Changing an antibody Fv against a HicB family antitoxin

The target is a type II toxin-antitoxin system HicB family antitoxin from Pseudomonadota: MMFDYPVTLTPDDGTVLVTFADVPEAITFGADEEEALLNAIDALETGLSFYIDARKPLPAASEPAAG

The starting heavy and light variable domains, each numbered sequentially along its own chain: VH: DVKLQESGGGLVQPGGSLKLSCAASGFTFSSYSMSWVRQTPEKRLEWVAYINSDGSRTYYPDTVKGRFTISRDNAKNTLYLQMNSLKEDTAMYYCARGGYGSSENQPIDVWGAGTTVTVSS VL: DIQMTQSPSSLSASLGGKVTITCKASQDIYNLVAWYQHKPGKGPRLLIHYASILQPGIPSRFSGSGSGRDYSFSISNLEPEDIATYYCLQLRKLGTFGGGTKLEIK

Folding the sequences together gives this model.
Amino acid sequence: MMFDYPVTLTPDDGTVLVTFADVPEAITFGADEEEALLNAIDALETGLSFYIDARKPLPAASEPAAG
Amino acid sequence: DVKLQESGGGLVQPGGSLKLSCAASGFTFSSYSMSWVRQTPEKRLEWVAYINSDGSRTYYPDTVKGRFTISRDNAKNTLYLQMNSLKEDTAMYYCARGGYGSSENQPIDVWGAGTTVTVSS
Amino acid sequence: DIQMTQSPSSLSASLGGKVTITCKASQDIYNLVAWYQHKPGKGPRLLIHYASILQPGIPSRFSGSGSGRDYSFSISNLEPEDIATYYCLQLRKLGTFGGGTKLEIK
């Protein structure tokens, strides 16, 4: 069972910024909230792959924020 | 071992066409976004095409839009660049691996050695 | 349409020394910058991504920093193998490379 990493979506000048507090390098954008969430999955997986390649422990996941 | 090998470069006249290929091995090609990047004779690097893992999204800068087409054959682990109406396009062309899926904000982490295209005047 | 202004265009430095290369973006790029080493006859090599994260297998004498629009890349304890051209790449919107910095070691 894999922990979910909390994600934040923030409007940014006509796009939606995606950030992960626990994996800051997995930052990405979408044209709207739906695209941003789809892009978030791929960005997170890519960001985590650098840890696996470096043979580092994955970042610890924070508790999800309410809502 | 992750490897990208470009082919199909050569000498072409202005207005001509050329199709580049890139053979990928050592990774699951169909899971990754891919790009073409070129180095001009002035040693500038330019990103010229992007394609996501299933080919549903492509992007081009204005300098090549309408003339270049990136495509992929995931069954053959091969990336392509169709270049038409060639003009100021002399460069070394690199095949480049990006992030998973539709990642657009993640670095290129694997590059080929490149194939040279020369457009003679 | 995001411009990356890389400085200087060339450098000459002594073995064991330190050099610093800068890139300035025309707008905020949210640390979405990578640094590449390029030697003739080879494809570029990724050194650093997300402004400061060192790639696996890259020596710690390579480093990166910055935020907003202003980013720096440094090599300390220069070695002969560091002779190369170095490029920054912004990844905020369909990547744009800086103009490159040719490093020579005397």

The site includes a helical stretch of the target from Asn39 to Ala54, a loop from Pro24 to Ile27, and strand residues including Asp12, Thr28 and Phe29. Heavy CDR3 lies along the helix and reaches the loop, while the light chain covers the strands, the loop and the helix around Phe50. All structures and binding effects here are computed, and none is measured. Each step is compared with the reference, the best design so far.

We begin with heavy asparagine 105 to aspartate and light arginine 92 to phenylalanine. Asn105 hydrogen bonds to target Thr28, while Arg92 forms a salt bridge with target Asp12 and rests against Phe29. The predicted effect is strongly negative. The Thr28 bond and Phe29 contact survive, but the salt bridge goes, as do heavy Ser103's hydrogen bonds. Making the binder more negative probably suits this acidic site poorly.

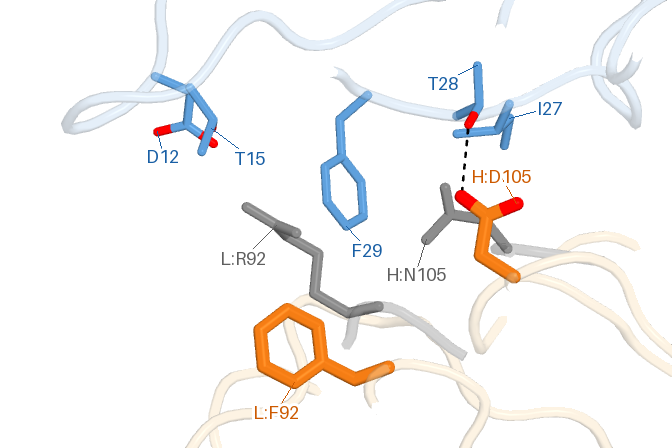
Heavy asparagine 105 to aspartate and light arginine 92 to phenylalanine near target Asp12, Thr28 and Phe29, with old side chains gray, new ones orange and the target blue. Throughout, dashed lines are the polar contacts of just the one model drawn; the text goes by what most predictions agree on, which may be fewer bonds.

Next, light tyrosine 50 and arginine 92 both go to isoleucine. Tyr50 lies over target Pro24, Glu25 and Ile27 and bonds to the Pro24 backbone, while Arg92 pairs with Asp12. A large loss is predicted, and the complex cannot be modelled reliably. Isoleucine supplies neither the broad ring nor the charge, and either could matter.

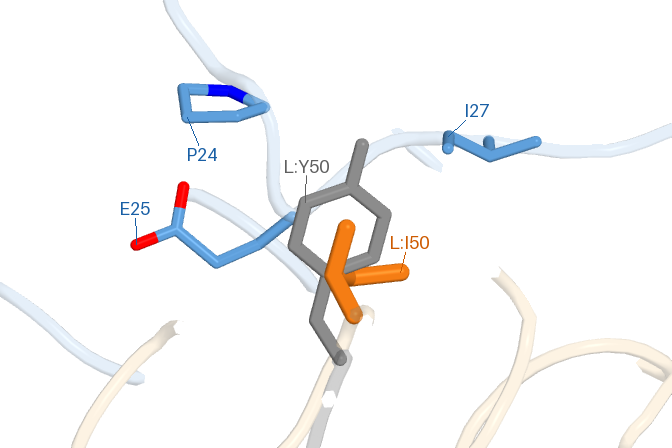
Light tyrosine 50 to isoleucine beside target Pro24, Glu25 and Ile27.

In light CDR2, glutamine 55 goes to tyrosine and proline 56 to tryptophan. Gln55 touches target Phe50, and Pro56 touches Asp53 and Ala54. This is predicted to be beneficial, and the pair becomes part of the reference. The partners stay the same, and light His49 gains contact with target Glu25. The aromatic rings plausibly cover more of the helix.

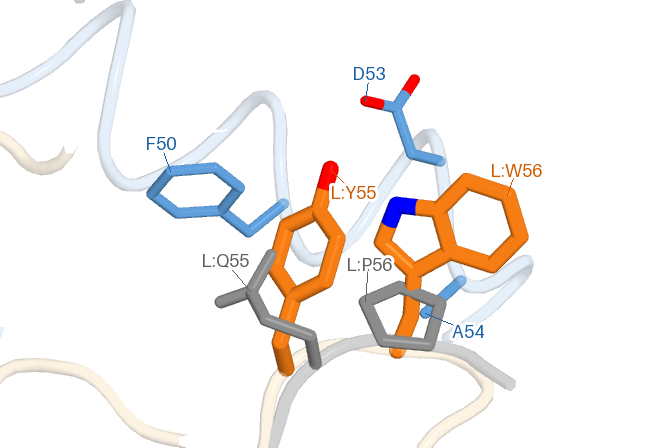
Light glutamine 55 to tyrosine and proline 56 to tryptophan beside target Phe50, Asp53 and Ala54.

Heavy glycine 99 now goes to asparagine and tyrosine 100 to threonine. Gly99 grazes target Thr46. Tyr100 lies along Glu45, Thr46 and Ser49, its backbone bonding to Thr46. The step is expected to hurt badly. Asn99 meets Thr46, but Thr100 has no stable contact, heavy Ser103 loses its bonds and heavy Asp109 leaves target Phe50, suggesting a disturbed loop.

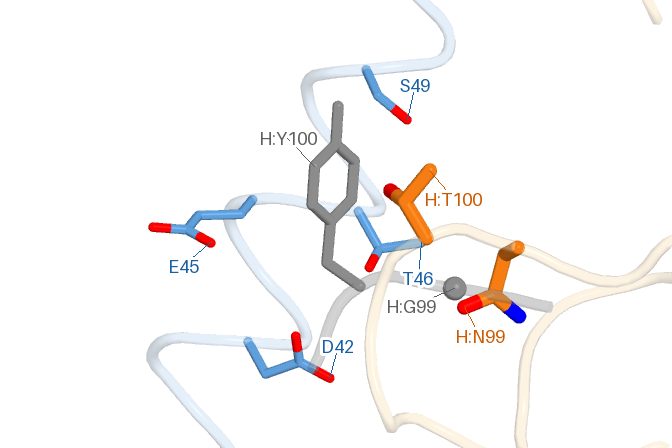
Heavy glycine 99 to asparagine and tyrosine 100 to threonine near target Glu45, Thr46 and Ser49.

Further along the loop come heavy glycine 101 to tyrosine and serine 103 to glycine. Gly101 brushes target Asp42, and Ser103 bonds to Thr46 and the Asp42 backbone. The pair is predicted to be neutral and is not kept. Gly103 loses hold, but Tyr101 leans on Asp42, heavy Ser102 adds a bond to it, and heavy Glu104 engages target Thr28 and Asn39. Gains and losses may cancel.

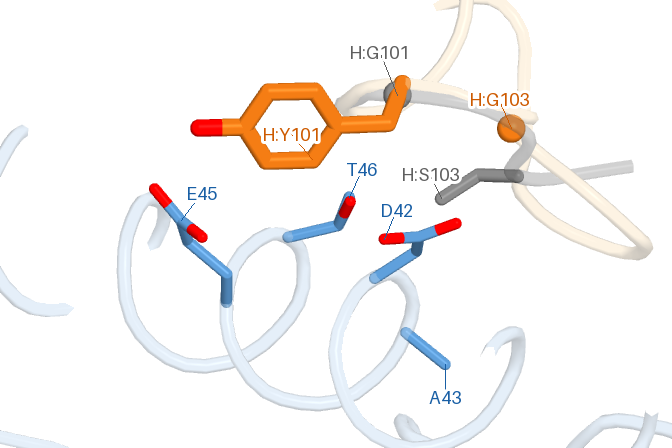
Heavy glycine 101 to tyrosine and serine 103 to glycine near target Asp42 and Thr46.

The next step takes heavy glycine 99, at the edge of target Thr46, to lysine, and light arginine 92, the partner of Asp12, to glutamine. The result is a large predicted loss, with no dependable binding geometry. Lysine may crowd the loop, and glutamine cannot form the salt bridge.

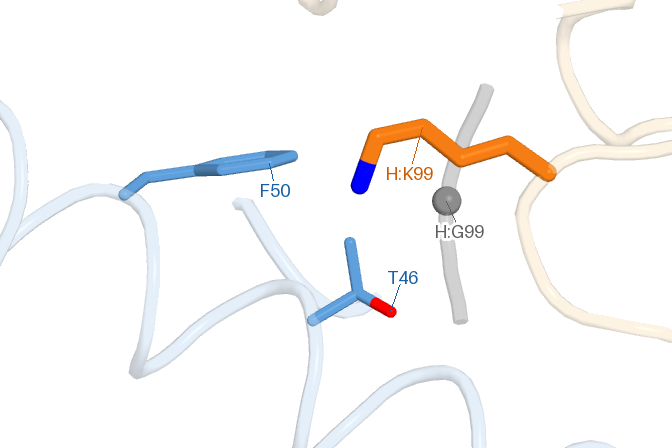
Heavy glycine 99 to lysine near target Thr46 and Phe50.

Heavy tyrosine 100 goes to tryptophan and serine 102 to glutamate. Tyr100 spans target Glu45, Thr46 and Ser49, and the Ser102 backbone bonds to Asp42. This is predicted to be deleterious. Their backbone bonds persist, but Trp100 misses Ser49. The larger ring may fit less well, and Glu102 brings negative charge toward an acidic helix.

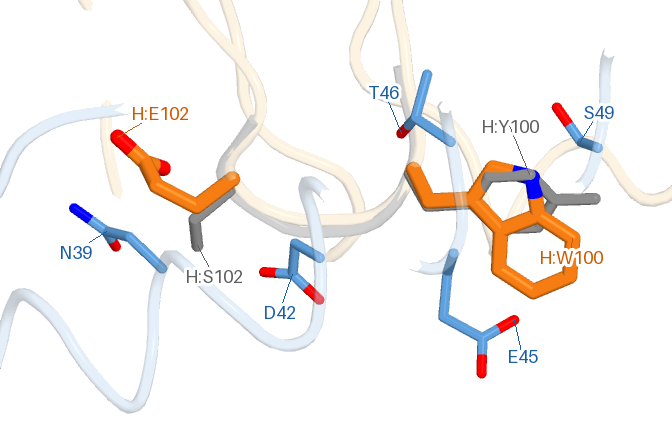
Heavy tyrosine 100 to tryptophan and serine 102 to glutamate near target Asp42, Glu45 and Ser49.

Then heavy tyrosine 100, on that same patch, goes to phenylalanine, and heavy proline 107, against target Phe50, to glutamate. The predicted effect is strongly negative, and the binder's placement becomes uncertain. Glutamate is the likelier cause, since it removes a backbone constraint and offers a charge to a hydrophobic ring.

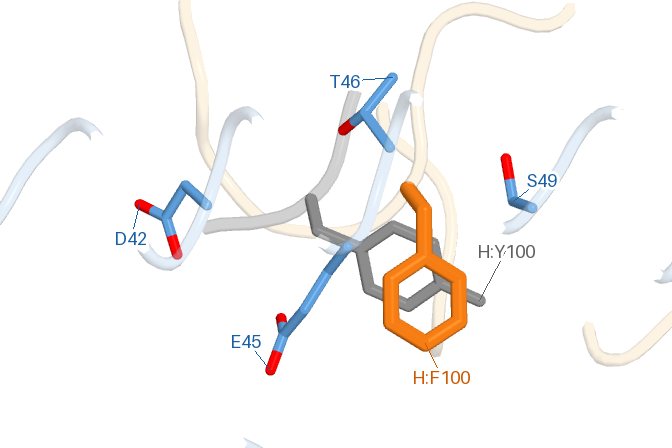
Heavy tyrosine 100 to phenylalanine near target Glu45, Thr46 and Ser49.

Heavy tyrosine 100 to phenylalanine is now paired with light leucine 32 to isoleucine. Tyr100 lies on the helix, and Leu32 touches target Ile27. The step is expected to help, and both changes join the reference. Phe100 keeps the tyrosine's contacts, and Ile32 reaches target Phe29 as well as Ile27, although heavy Ser103 loses its hydrogen bonds. Better hydrophobic fit may explain the gain, but neither change is tested alone. The result does strengthen the case against Glu107.

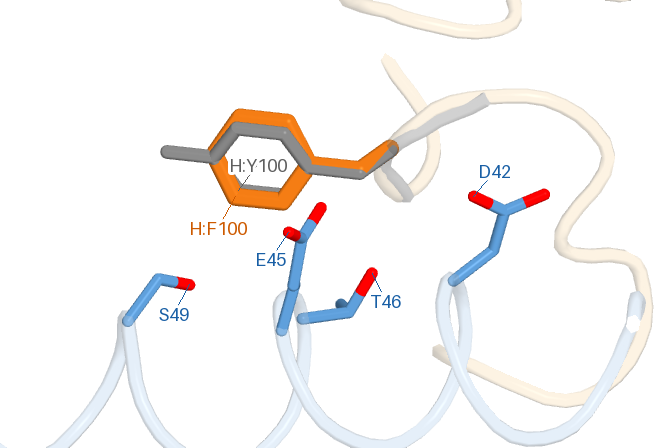
Heavy tyrosine 100 to phenylalanine with target Asp42, Glu45, Thr46 and Ser49.

From here, heavy glycine 99 goes to histidine and phenylalanine 100 to tryptophan. Gly99 skims target Thr46, and Phe100 covers Glu45, Thr46 and Ser49. A large loss is predicted. Both new residues bond to target Ser49 and Asp53, but heavy Ser102 loses its bond to Asp42, and heavy Gln106 its bond to Ile27 and its contact with Ala43. The new contacts seem to come at the cost of the loop's original seating.

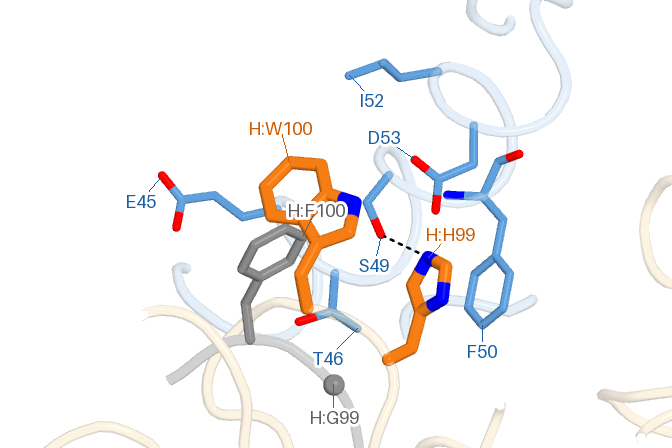
Heavy glycine 99 to histidine and phenylalanine 100 to tryptophan near target Ser49 and Asp53, with the old binder laid onto the new pose.

Heavy proline 107 goes to leucine and light isoleucine 32 to glycine. Pro107 meets target Phe50, and Ile32 meets Ile27 and Phe29. This is predicted to be strongly deleterious and yields no trustworthy complex. Glycine presumably leaves a hydrophobic gap, while leucine lacks proline's rigidity.

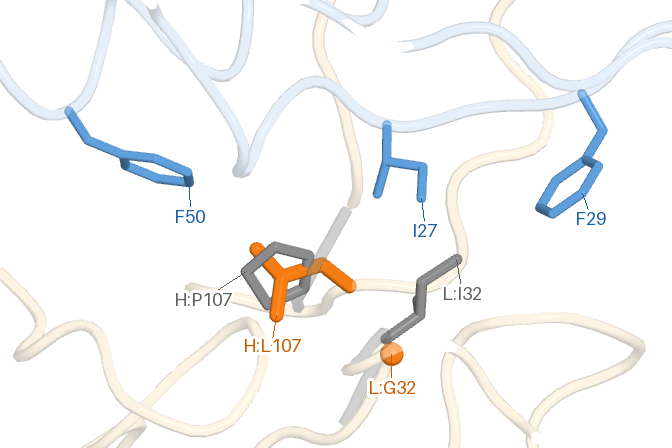
Heavy proline 107 to leucine and light isoleucine 32 to glycine near target Ile27, Phe29 and Phe50, with the variant laid onto the earlier pose.

Next come heavy asparagine 105 to phenylalanine and glutamine 106 to leucine. Asn105 bonds to target Thr28, while Gln106 bonds to the backbone of Glu25 and Ile27 and touches Ala43 and Thr46. The pair is expected to hurt severely, and the docking is unresolved. Neither new side chain can make those hydrogen bonds, which probably matters.

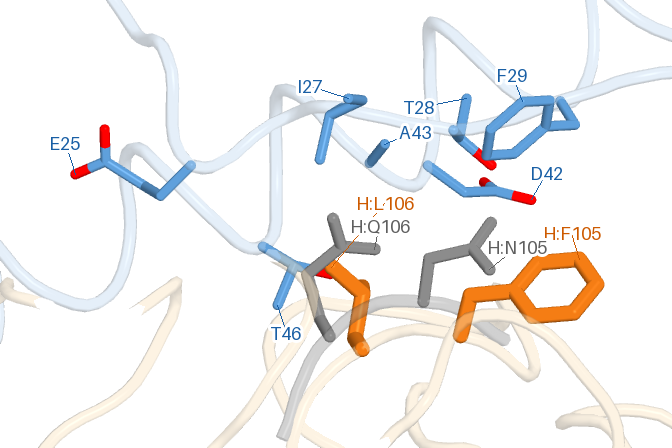
Heavy asparagine 105 to phenylalanine and glutamine 106 to leucine near target Glu25, Ile27 and Thr28, with the variant laid onto the earlier pose.

Heavy glycine 101 goes to leucine and serine 103 to lysine. Both sit by target Asp42, the glycine only just in contact. The predicted effect is strongly negative, with no reliable arrangement of the complex. Tyrosine was accommodated at 101 alongside Gly103, so the trouble may be bulk at both positions at once.

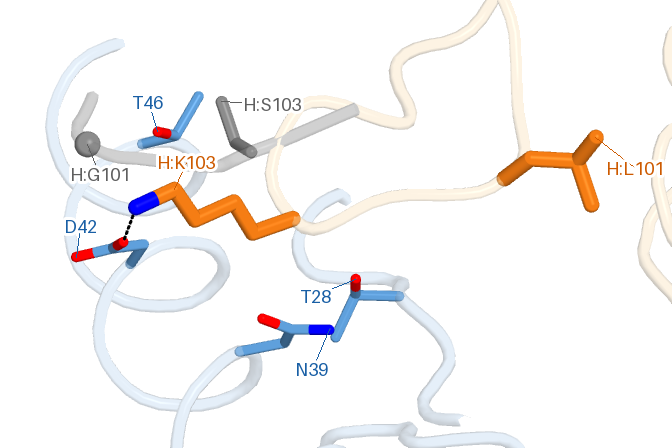
Heavy glycine 101 to leucine and serine 103 to lysine near target Asn39, Asp42 and Thr46.

Now heavy arginine 57 goes to lysine and phenylalanine 100 to glutamate. Arg57 has only slight contact with target Asn39, while Phe100 lies along the helix. The step is predicted to be neutral, so the reference stands. Lys57 has no lasting contact. Glu100 sits close to the like charge of target Glu45 but keeps the backbone bond to Thr46, and heavy Ser103 regains its bonds, perhaps compensating. A ring at 100 is apparently not essential.

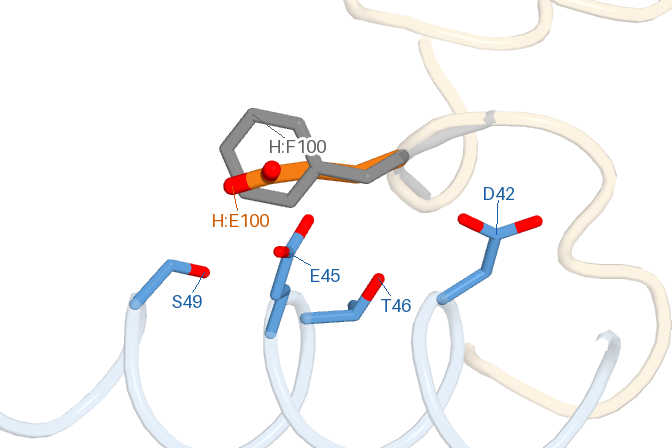
Heavy phenylalanine 100 to glutamate near target Glu45, Thr46 and Ser49.

Heavy asparagine 105, bonded to target Thr28, goes to phenylalanine, and light arginine 92, paired with Asp12, to valine. There is a large predicted loss, and no convincing complex emerges. Removing polar anchors from both chains is the likely reason.

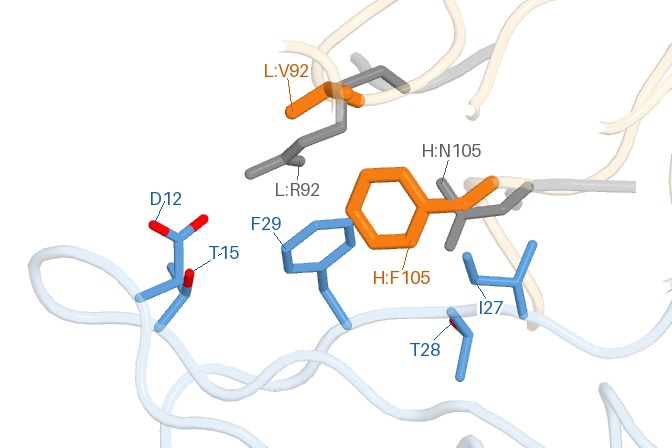
Heavy asparagine 105 to phenylalanine and light arginine 92 to valine near target Asp12, Thr28 and Phe29.

Heavy phenylalanine 100 then goes to glycine and asparagine 105 to threonine, changing the residues that meet target Glu45, Thr46 and Ser49 and target Thr28, respectively. This is expected to hurt greatly, and the binding mode is unclear. Glycine gives up side-chain contact with the helix, and threonine may be too short to reach Thr28.

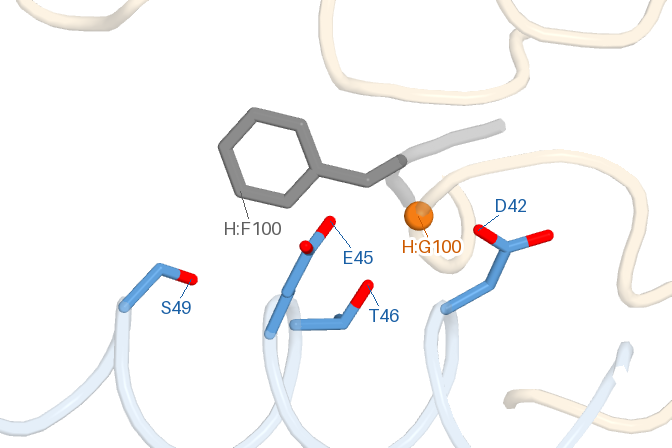
Heavy phenylalanine 100 to glycine near target Glu45, Thr46 and Ser49.

Heavy glycine 99, just beside target Thr46, goes to asparagine, and serine 103, against Asp42, to threonine. The predicted effect is negative. Asn99 contacts Thr46, and Thr103 reaches target Asn39 as well as Asp42, so the contacts do not explain the loss. The loop may need glycine's backbone freedom at 99.

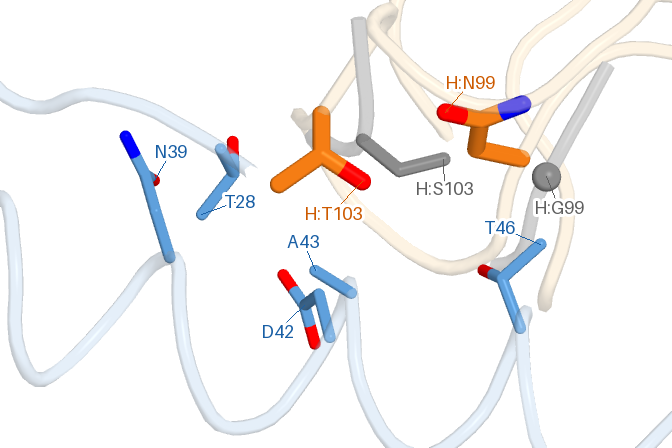
Heavy glycine 99 to asparagine and serine 103 to threonine near target Asn39, Asp42 and Thr46.

Heavy arginine 57 goes to serine and proline 107 to leucine. Arg57 is marginal to target Asn39, and Pro107 sits against Phe50. The pair is predicted to be strongly deleterious, and the binder cannot be placed with confidence. Since Arg57 touches so little, losing the proline is the likelier cause.

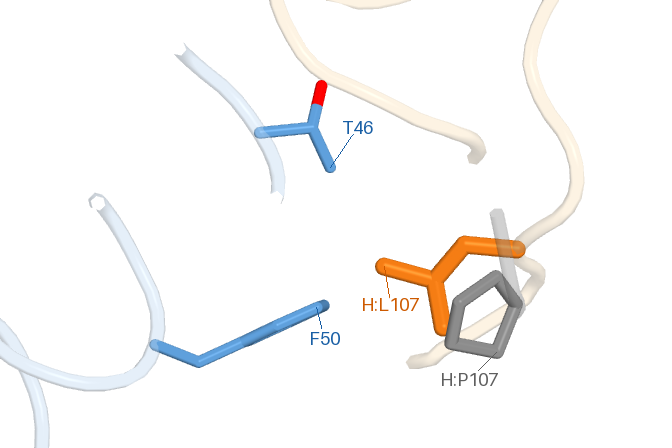
Heavy proline 107 to leucine near target Thr46 and Phe50, with the variant laid onto the earlier pose.

The best design combines heavy Phe100 with light Ile32, Tyr55 and Trp56. It is a large predicted gain over the start, with a confidently modelled interface: VH: DVKLQESGGGLVQPGGSLKLSCAASGFTFSSYSMSWVRQTPEKRLEWVAYINSDGSRTYYPDTVKGRFTISRDNAKNTLYLQMNSLKEDTAMYYCARGGFGSSENQPIDVWGAGTTVTVSS VL: DIQMTQSPSSLSASLGGKVTITCKASQDIYNIVAWYQHKPGKGPRLLIHYASILYWGIPSRFSGSGSGRDYSFSISNLEPEDIATYYCLQLRKLGTFGGGTKLEIK

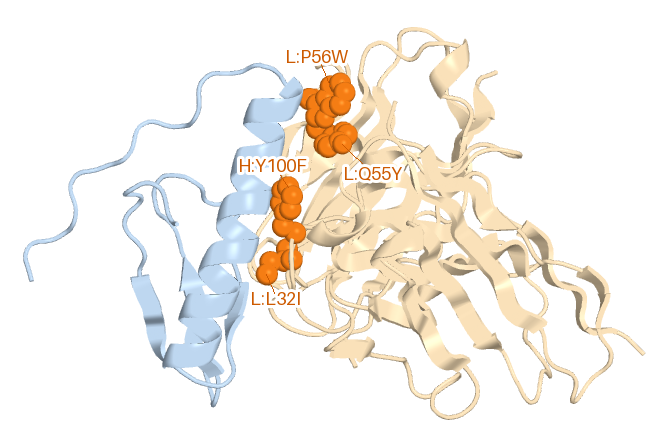
The final complex, target pale blue and binder pale orange, with side chains that differ from the start as orange spheres.

Against this target, the predictions favor hydrophobic cover around a set of polar anchors. They favor aromatics at light 55 and 56 over target Phe50, Asp53 and Ala54, tyrosine at light 50 on the target's loop, and isoleucine at light 32 against Ile27 and Phe29. Heavy 100 suits phenylalanine, with its backbone bonded to target Thr46, though glutamate can be tolerated. The anchors to keep are light Arg92 for target Asp12, heavy Asn105 for Thr28, and heavy Gln106 for the Glu25 and Ile27 backbone, with light Tyr30 bonding to Asp12 and the heavy Ser102 backbone to Asp42.

The predictions also favor keeping heavy Gly99 and Pro107, which probably shape CDR3. They argue against tryptophan at heavy 100, bulk at both heavy 101 and 103, and trading the polar anchors for hydrophobic side chains. Because every step makes a pair of changes, these preferences for individual positions remain inferences.